# Fitting a nanobody to the UPF0102 protein Cha6605_3399

A surface that mixes exposed hydrocarbon with charged side chains poses a chemical problem: a binder must cover it without leaving buried charges unpaired. Here a nanobody (VHH) faces such a site, a helix and its neighboring loops and strands, on the UPF0102 protein Cha6605_3399 from Cyanophyceae. All structures and binding effects described are computed predictions, not laboratory measurements.

Target sequence: MNTGKQGEEVVAQWLTHRGGKILHHRWRWKRGEIDLIAIEADTLLFIEVKTRNRANWDADGLLAITPQKQATIVRSAELFLLKYPHLSEYPCRFDVAIVRHQPIDRSIVGIPLQIVTDLTTDERWLLLDYITSAFDGV

Starting nanobody: QWQLVESGGGLVQAGGSLRLSCTASGFNVSLFLFGWYRQTAGNEREWVAFISPEDITDYADSVKGRFTISRDNAKNTVYLQMNSLKPEDTAVYYCAAQAVPLGLVSWGQGTPVTVSS

The two are predicted to dock like this:
Amino acid sequence: MNTGKQGEEVVAQWLTHRGGKILHHRWRWKRGEIDLIAIEADTLLFIEVKTRNRANWDADGLLAITPQKQATIVRSAELFLLKYPHLSEYPCRFDVAIVRHQPIDRSIVGIPLQIVTDLTTDERWLLLDYITSAFDGV
Amino acid sequence: QWQLVESGGGLVQAGGSLRLSCTASGFNVSLFLFGWYRQTAGNEREWVAFISPEDITDYADSVKGRFTISRDNAKNTVYLQMNSLKPEDTAVYYCAAQAVPLGLVSWGQGTPVTVSS
């Protein structure tokens, strides 16, 4: 199972529990993709999911989205709106979700916003933080 | 005043070709994303193709290999070259540009295309 896909699932479940509606998973075009696209409270959300595992657990720099990555995400959102022009009436926001991937037997430190457990692999994905308006699309 | 004007539509027999033009005034076509769309009666507009300022293009599966989108910055015009036309391509064709970042899409008036068998 792709760990990035499961990290997106924990975020999608959390958004759904708070009344959001998921429109797309992994929306792609030739030069980029958007991990999740959702609507919550009449706002169109373009969400980057950053999944941390044991190999990158303590990397502080992984919270930042590089200017180049930000530009790619913004361009992808612009192309999404060209393909689905009826959605262009909503205000837009770019959010970042921080997800930890760990074995089920590893202690949970803190209080995650959401947990998804895969009992067939004995693994968990923890939504640790959700950063609204992580960068501007202008 | 931002404006888009489509032209080049008409009646053509199946297997034929047409080139549609979308001429912009009030802004530079080189700076914006452009799309071509088509609409049949009673249906929503269907995306056909787009072109980015970097000349990256993509197409709907139903037209891939037959249609080509392009841009001429000197004429401030975006084109849709339509080859190997089929009766199913009959529609009113629209161009649109992203008028503001991540927001409003500006539309032209449309140009009708009829493909007869």
């Amino acid at each position: 199972m792709n760990t990035g896909k499961q990290g997106e699932e924990v975020v999608a479940q959390w958004l759904t529990h708070r009344g959001g509606k998921i429109l797309h998973h992994r929306w792609r075009w030739k030069r980029g993709e958007i991990d999740l696209i959702a609507i919550e409270a009449d706002t169109l959300l373009f969400i980057e999911v950053k999944t941390r595992n044991r190999a990158n657990w303590d990397a502080d720099g992984l919270l930042a989205i590089t200017p180049q990555k930000q530009a790619t995400i913004v361009r992808s959102a612009e192309l999404f709106l060209l393909k689905y022009p009826h959605l262009s009436e909503y205000p837009c926001r770019f959010d970042v979700a921080i997800v930890r991937h760990q074995p089920i037997d590893r202690s949970i430190v803190g209080i995650p916003l959401q947990i998804v457990t895969d009992l067939t692999t004995d693994e968990r994905w923890l939504l640790l933080d959700y950063i609204t308006s992580a960068f501007d699309g202008v | 005043q931002w404006q888009l004007v489509e032209s080049g539509g008409g009646l053509v027999q199946a297997g034929g070709s047409l080139r549609l033009s979308c001429t912009a005034s009030g802004f530079n076509v080189s700076l914006f994303l452009f799309g071509w769309y088509r609409q049949t009666a009673g249906n929503e507009r269907e995306w056909v193709a787009f072109i980015s300022p970097e000349d990256i293009t993509d197409y709907a599966d139903s037209v891939k290999g037959r249609f080509t989108i392009s841009r001429d910055n000197a004429k401030n015009t975006v084109y849709l070259q339509m080859n190997s036309l089929k009766p199913e391509d009959t529609a009113v064709y629209y161009c649109a540009a992203q008028a503001v970042p991540l927001g409003l899409v500006s539309w032209g008036q449309g140009t009708p295309v009829t493909v007869s068998s």

Numbering is sequential along each chain and follows no antibody scheme. Each mutant is made from and compared with the working design, the best so far, which only an improvement replaces.

## E54Y

Binder Glu54, in CDR2, forms a salt bridge with target Arg75. The E54Y mutant is predicted to lose affinity. No reliable bound structure emerges, but neutral tyrosine cannot preserve the charge pair, which probably explains the loss.

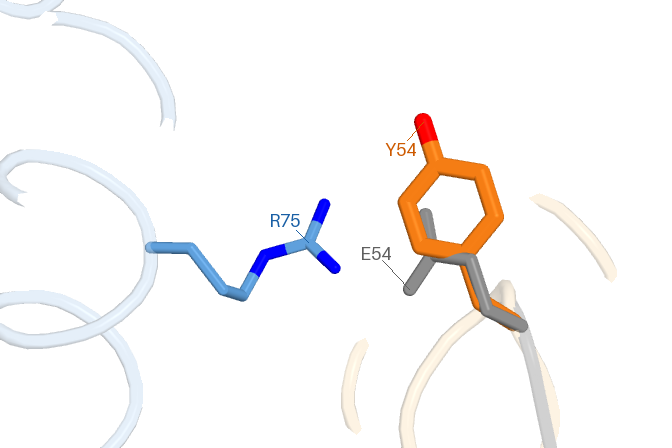
E54Y laid onto the earlier pose, with the old side chain gray, the new one orange and target Arg75 blue. Dashes in these pictures mark polar contacts in a single prediction; a bond that most other predictions lack is treated as absent in the text.

## L102T

Binder Leu102, in CDR3, rests against target Ala77, Glu78, Leu81, Phe94 and Gly137. Against the target, the modelled L102T mutant performs worse than the working design. Its placement is uncertain; smaller, polar threonine likely covers this largely nonpolar patch poorly.

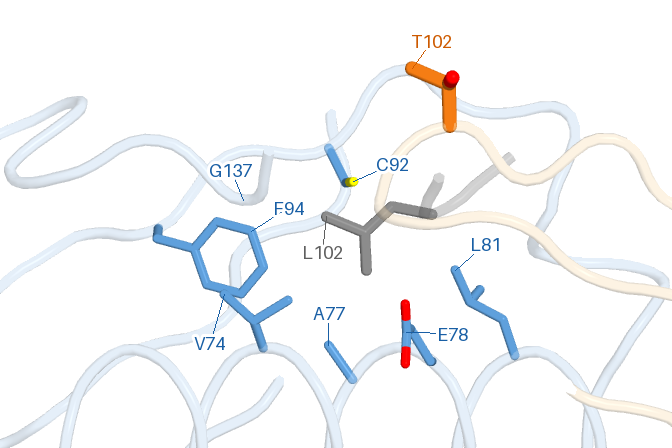
L102T near target Ala77, Leu81 and Phe94.

## T57E

The backbone of binder Thr57, in CDR2, hydrogen-bonds to target Lys30. With T57E, predicted binding appears diminished. The complex is poorly defined, and a backbone contact does not explain why the side chain matters. A nearby lysine evidently does not guarantee that glutamate helps.

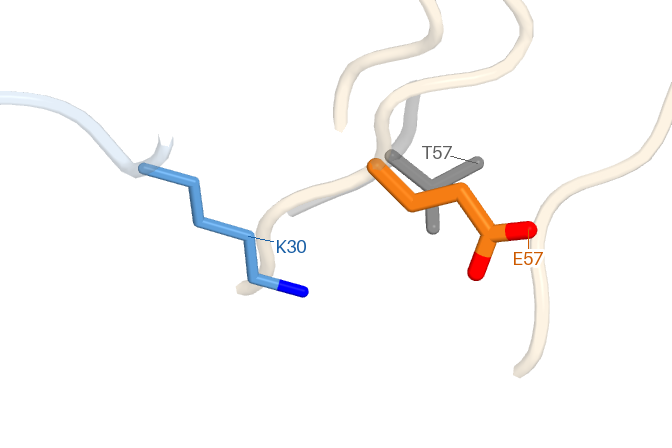
T57E beside target Lys30.

## L102F

L102F puts an aromatic ring where the binder's leucine meets target Leu81, Phe94 and their neighbors. In silico, affinity declines, and no dependable pose results. Since threonine also loses, this patch may require leucine's size and shape as well as its hydrophobicity.

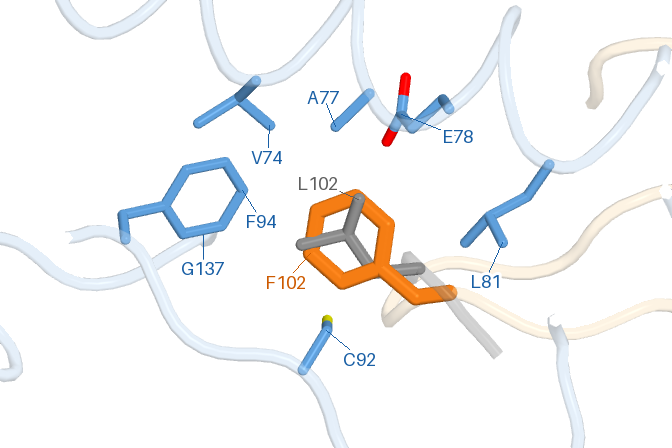
L102F near target Ala77, Leu81 and Phe94.

## P53Y and I56Y

In CDR2, Pro53 grazes target Arg75, while binder Ile56 lies against target Trp29, Lys30 and Arg31. With tyrosine at both positions, the binder is predicted to lose affinity. Its contacts are uncertain. The rings may crowd the interface, but neither can be blamed individually.

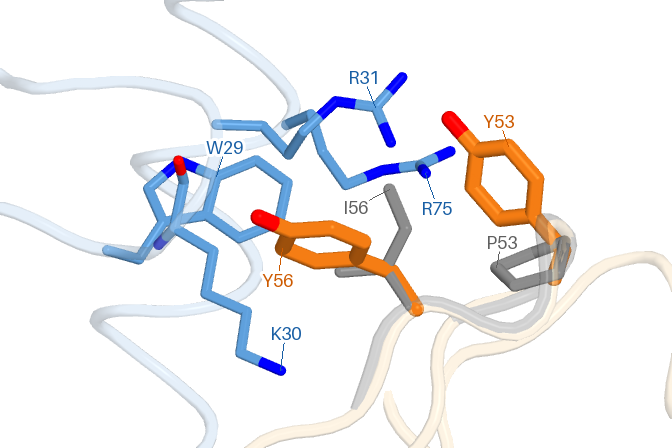
P53Y and I56Y laid onto the earlier pose, with target Trp29, Lys30, Arg31 and Arg75.

## Q98L

Binder Gln98, in CDR3, contacts target Glu78. The modelled Q98L mutant performs better than the working design and replaces it. Leu98 meets target Leu81 and Leu82, and burying these helix leucines plausibly supplies the gain. The binder also shifts: its Asp58 forms a salt bridge with target Lys30, its Trp47 moves from target Lys83 to Trp29, and its Ile56 loses some packing.

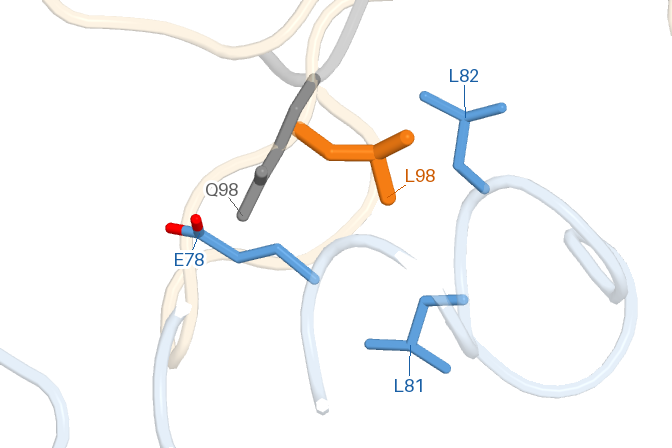
Q98L with target Glu78, Leu81 and Leu82.

## A99Y and L104S

CDR3 residues Ala99 and Leu104 only brush target Glu78 and Ser88, respectively. In the presence of A99Y and L104S, predicted binding appears diminished. Tyr99 finds no lasting partner, Ser104 remains peripheral, and binder Phe50 leaves target Trp29. These small changes do not clearly explain the result.

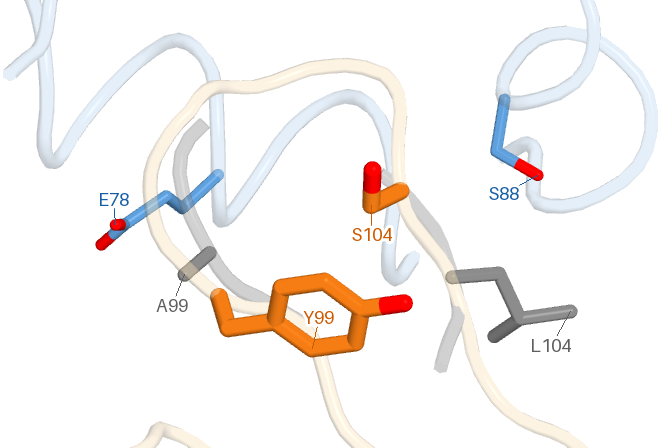
A99Y and L104S with target Glu78 and Ser88.

## L33D and F50P

Leu33 in CDR1 and Phe50 in CDR2 both cover target Leu79 and Leu82; the phenylalanine also reaches target Trp29 and Lys30. With L33D and F50P, computed affinity falls far below that of the working design, leaving no trustworthy pose. Charge beside the leucines, loss of the ring and backbone distortion by proline could each contribute.

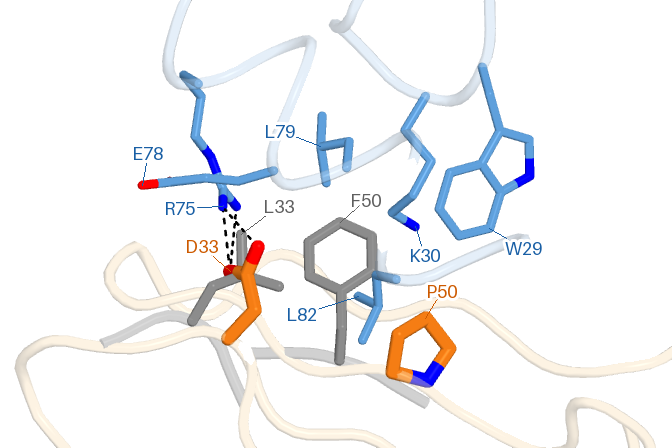
L33D and F50P with target Trp29, Lys30, Leu79 and Leu82.

## L33V

L33V shortens the CDR1 side chain that touches target Leu79 and Leu82. The mutant gains predicted affinity and becomes the working design. Val33 keeps both contacts and adds target Arg75 and Glu78, while binder Trp47 returns to target Lys83. Compact valine may let the helix settle closer.

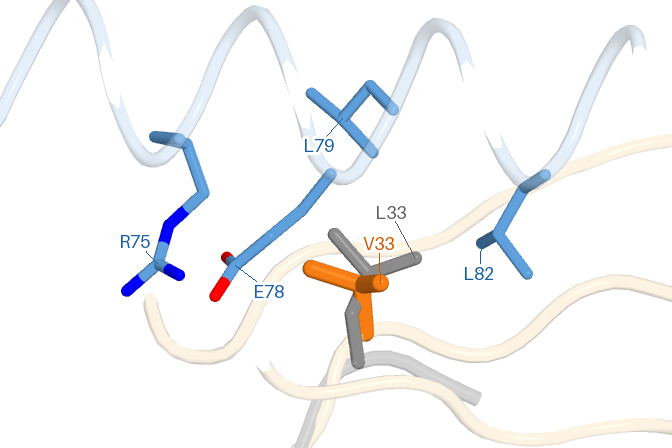
L33V with target Arg75, Glu78, Leu79 and Leu82.

## L98R and P101Q

In CDR3, Leu98 now contacts target Glu78, Leu81 and Leu82, and binder Pro101 meets target Val138. The modelled mutant with L98R and P101Q performs worse than the working design. Arg98 retains leucine's partners and adds target Ser88, whereas Gln101 merely skims the target's tail. Charge beside the leucines or lost proline packing may outweigh the added reach.

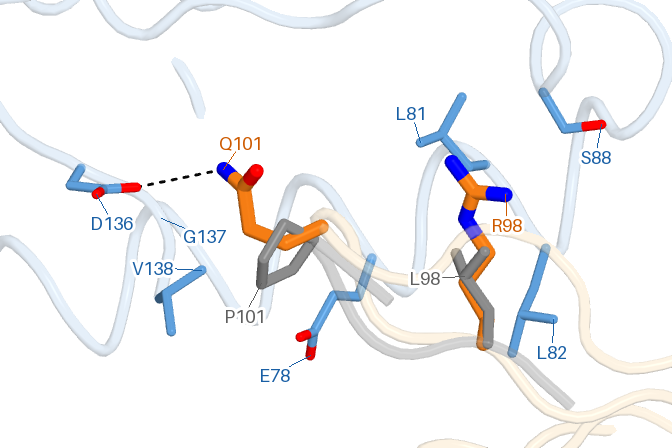
L98R and P101Q with target Glu78, Leu81, Leu82 and Val138.

## V33A

Binder Val33 sits among target Arg75, Glu78, Leu79 and Leu82. With V33A, computed binding appears diminished. Alanine reaches only Glu78, and binder Val100 loses its backbone hydrogen bond to that residue. Position 33 seems to have an optimum size, between alanine and leucine.

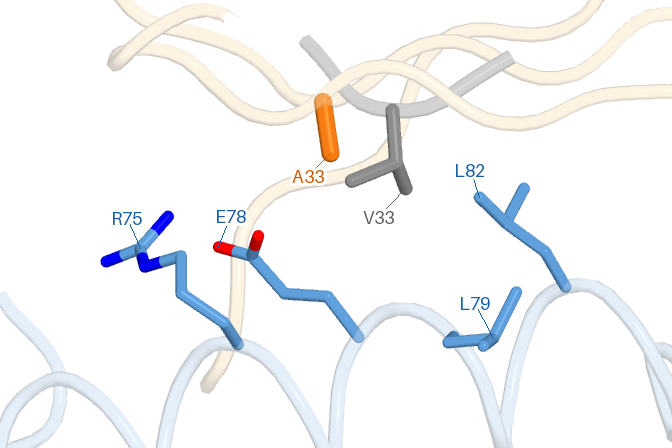
V33A with target Arg75, Glu78, Leu79 and Leu82.

## F50P and L98G

Binder Phe50 touches target Trp29 and Leu79, while binder Leu98 covers target Glu78, Leu81 and Leu82. In silico, affinity declines steeply with F50P and L98G, and the binder cannot be placed reliably. Both substitutions remove nonpolar surface and may disturb the backbone; their effects cannot be separated.

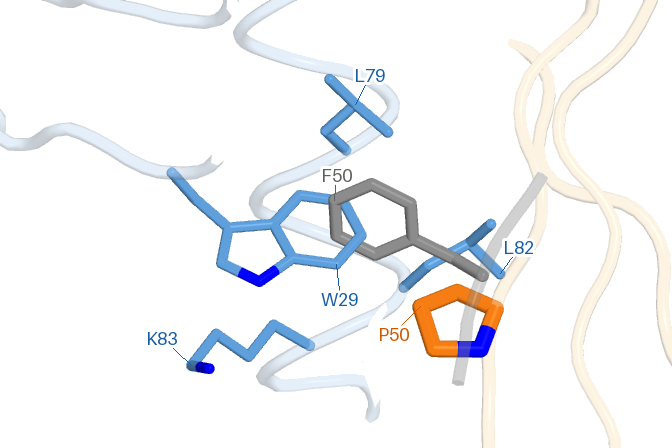
F50P with target Trp29, Leu79, Leu82 and Lys83.

## V100Q

Val100, in CDR3, lies against target Glu78 and hydrogen-bonds to it through its own backbone. The V100Q mutant is predicted to suffer a large loss of affinity, with no well-defined complex. Glutamine offers the same backbone groups, so its polar amide probably suits the surroundings poorly.

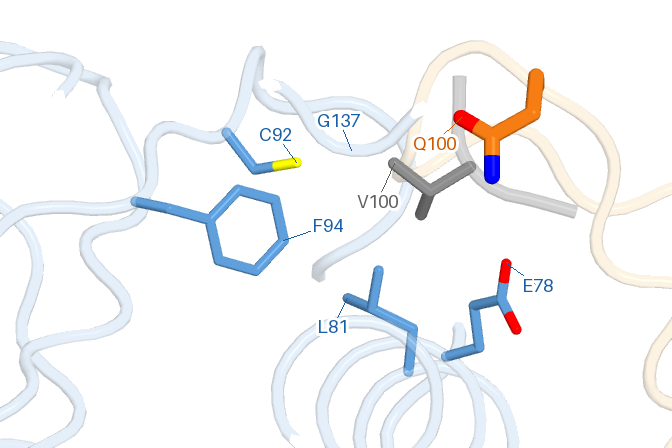
V100Q laid onto the earlier pose, with target Glu78, Leu81, Cys92 and Phe94.

## V100L

V100L lengthens the same binder side chain beside target Glu78 without adding polarity. The modelled mutant outperforms the working design and is carried forward. Leu100 preserves the hydrogen bond and extends to target Leu81 and Cys92. The contrast with similarly sized glutamine suggests that this space rewards hydrocarbon.

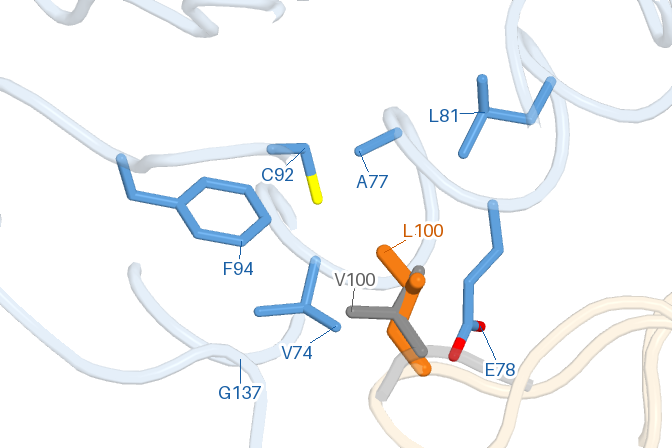
V100L with target Glu78, Leu81, Cys92 and Phe94.

## L98D

Binder Leu98 still covers target Glu78, Leu81 and Leu82. In the presence of L98D, predicted binding appears greatly diminished. No credible pose is available, but aspartate would likely repel Glu78 and be costly to bury against the leucines.

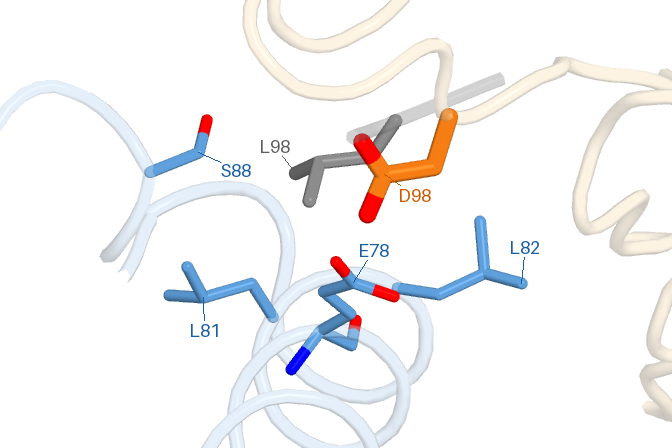
L98D with target Glu78, Leu81 and Leu82.

## A99S and V105F

In CDR3, Ala99 grazes target Glu78, and binder Val105 makes no consistent target contact. With A99S and V105F, computed affinity improves, and both enter the working design. Ser99 stays marginal, whereas Phe105 lies across target Leu82, Pro85 and Ser88. Binder Phe50 also regains target Leu82. The new ring is a plausible contributor, although neither substitution is tested alone.

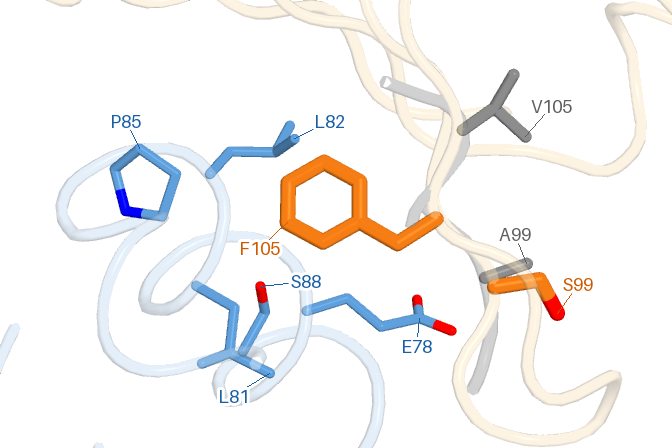
A99S and V105F with target Glu78, Leu82, Pro85 and Ser88.

## S52E and F105E

Ser52, in CDR2, lightly touches target Arg75, while binder Phe105 covers target Leu82, Pro85 and Ser88. With glutamate at both positions, the mutant is predicted to lose affinity sharply, and its placement is unresolved. Exchanging a packed ring for a charge may be costly, but S52E could share responsibility.

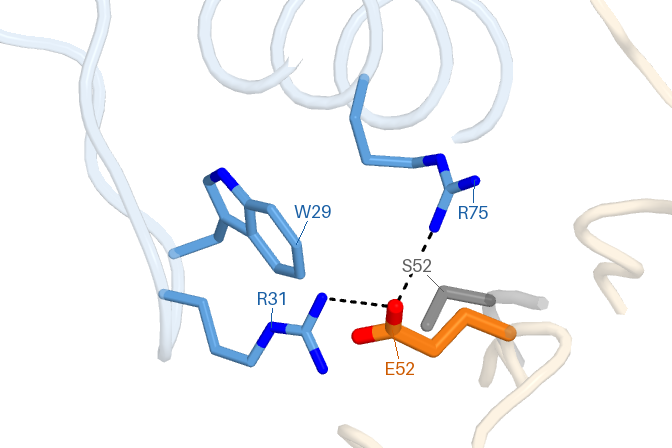
S52E with target Trp29, Arg31 and Arg75.

## The design with L33V, Q98L, A99S, V100L and V105F

The best design in the series carries these five substitutions. It ranks far above the start in the predictions, and its interface is modelled with confidence.

Final nanobody: QWQLVESGGGLVQAGGSLRLSCTASGFNVSLFVFGWYRQTAGNEREWVAFISPEDITDYADSVKGRFTISRDNAKNTVYLQMNSLKPEDTAVYYCAALSLPLGLFSWGQGTPVTVSS

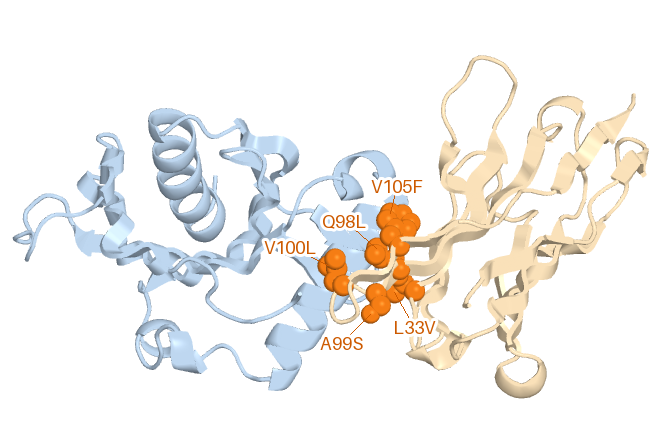
The final complex, with the target pale blue, the binder pale orange and the substituted side chains as orange spheres.

## What this target wants from a binder

The predictions favor fitted nonpolar side chains around target Leu79, Leu81 and Leu82. On the binder, that means compact valine at 33 and leucine at 98, 100 and 102. Phenylalanine at 50 and 105 also appears useful, though that evidence comes from paired substitutions. Framework residues Tyr37, Trp47 and Trp107 extend the packing.

Polar contacts complete the modelled interface. Binder Glu54 and Asp58 pair with target Arg75 and Lys83, respectively. The binder's backbone at 57 and 100 hydrogen-bonds to target Lys30 and Glu78, and its Tyr37 bonds to the backbone of target Leu82.

The predictions disfavor polar or charged side chains at binder positions 98, 100 and 102, tyrosine at 54 and glutamate at 57. Pairs containing Asp33, Pro50 or Glu105 fare especially badly. Even nonpolar side chains need to fit: alanine appears too small at 33, and phenylalanine too bulky at 102.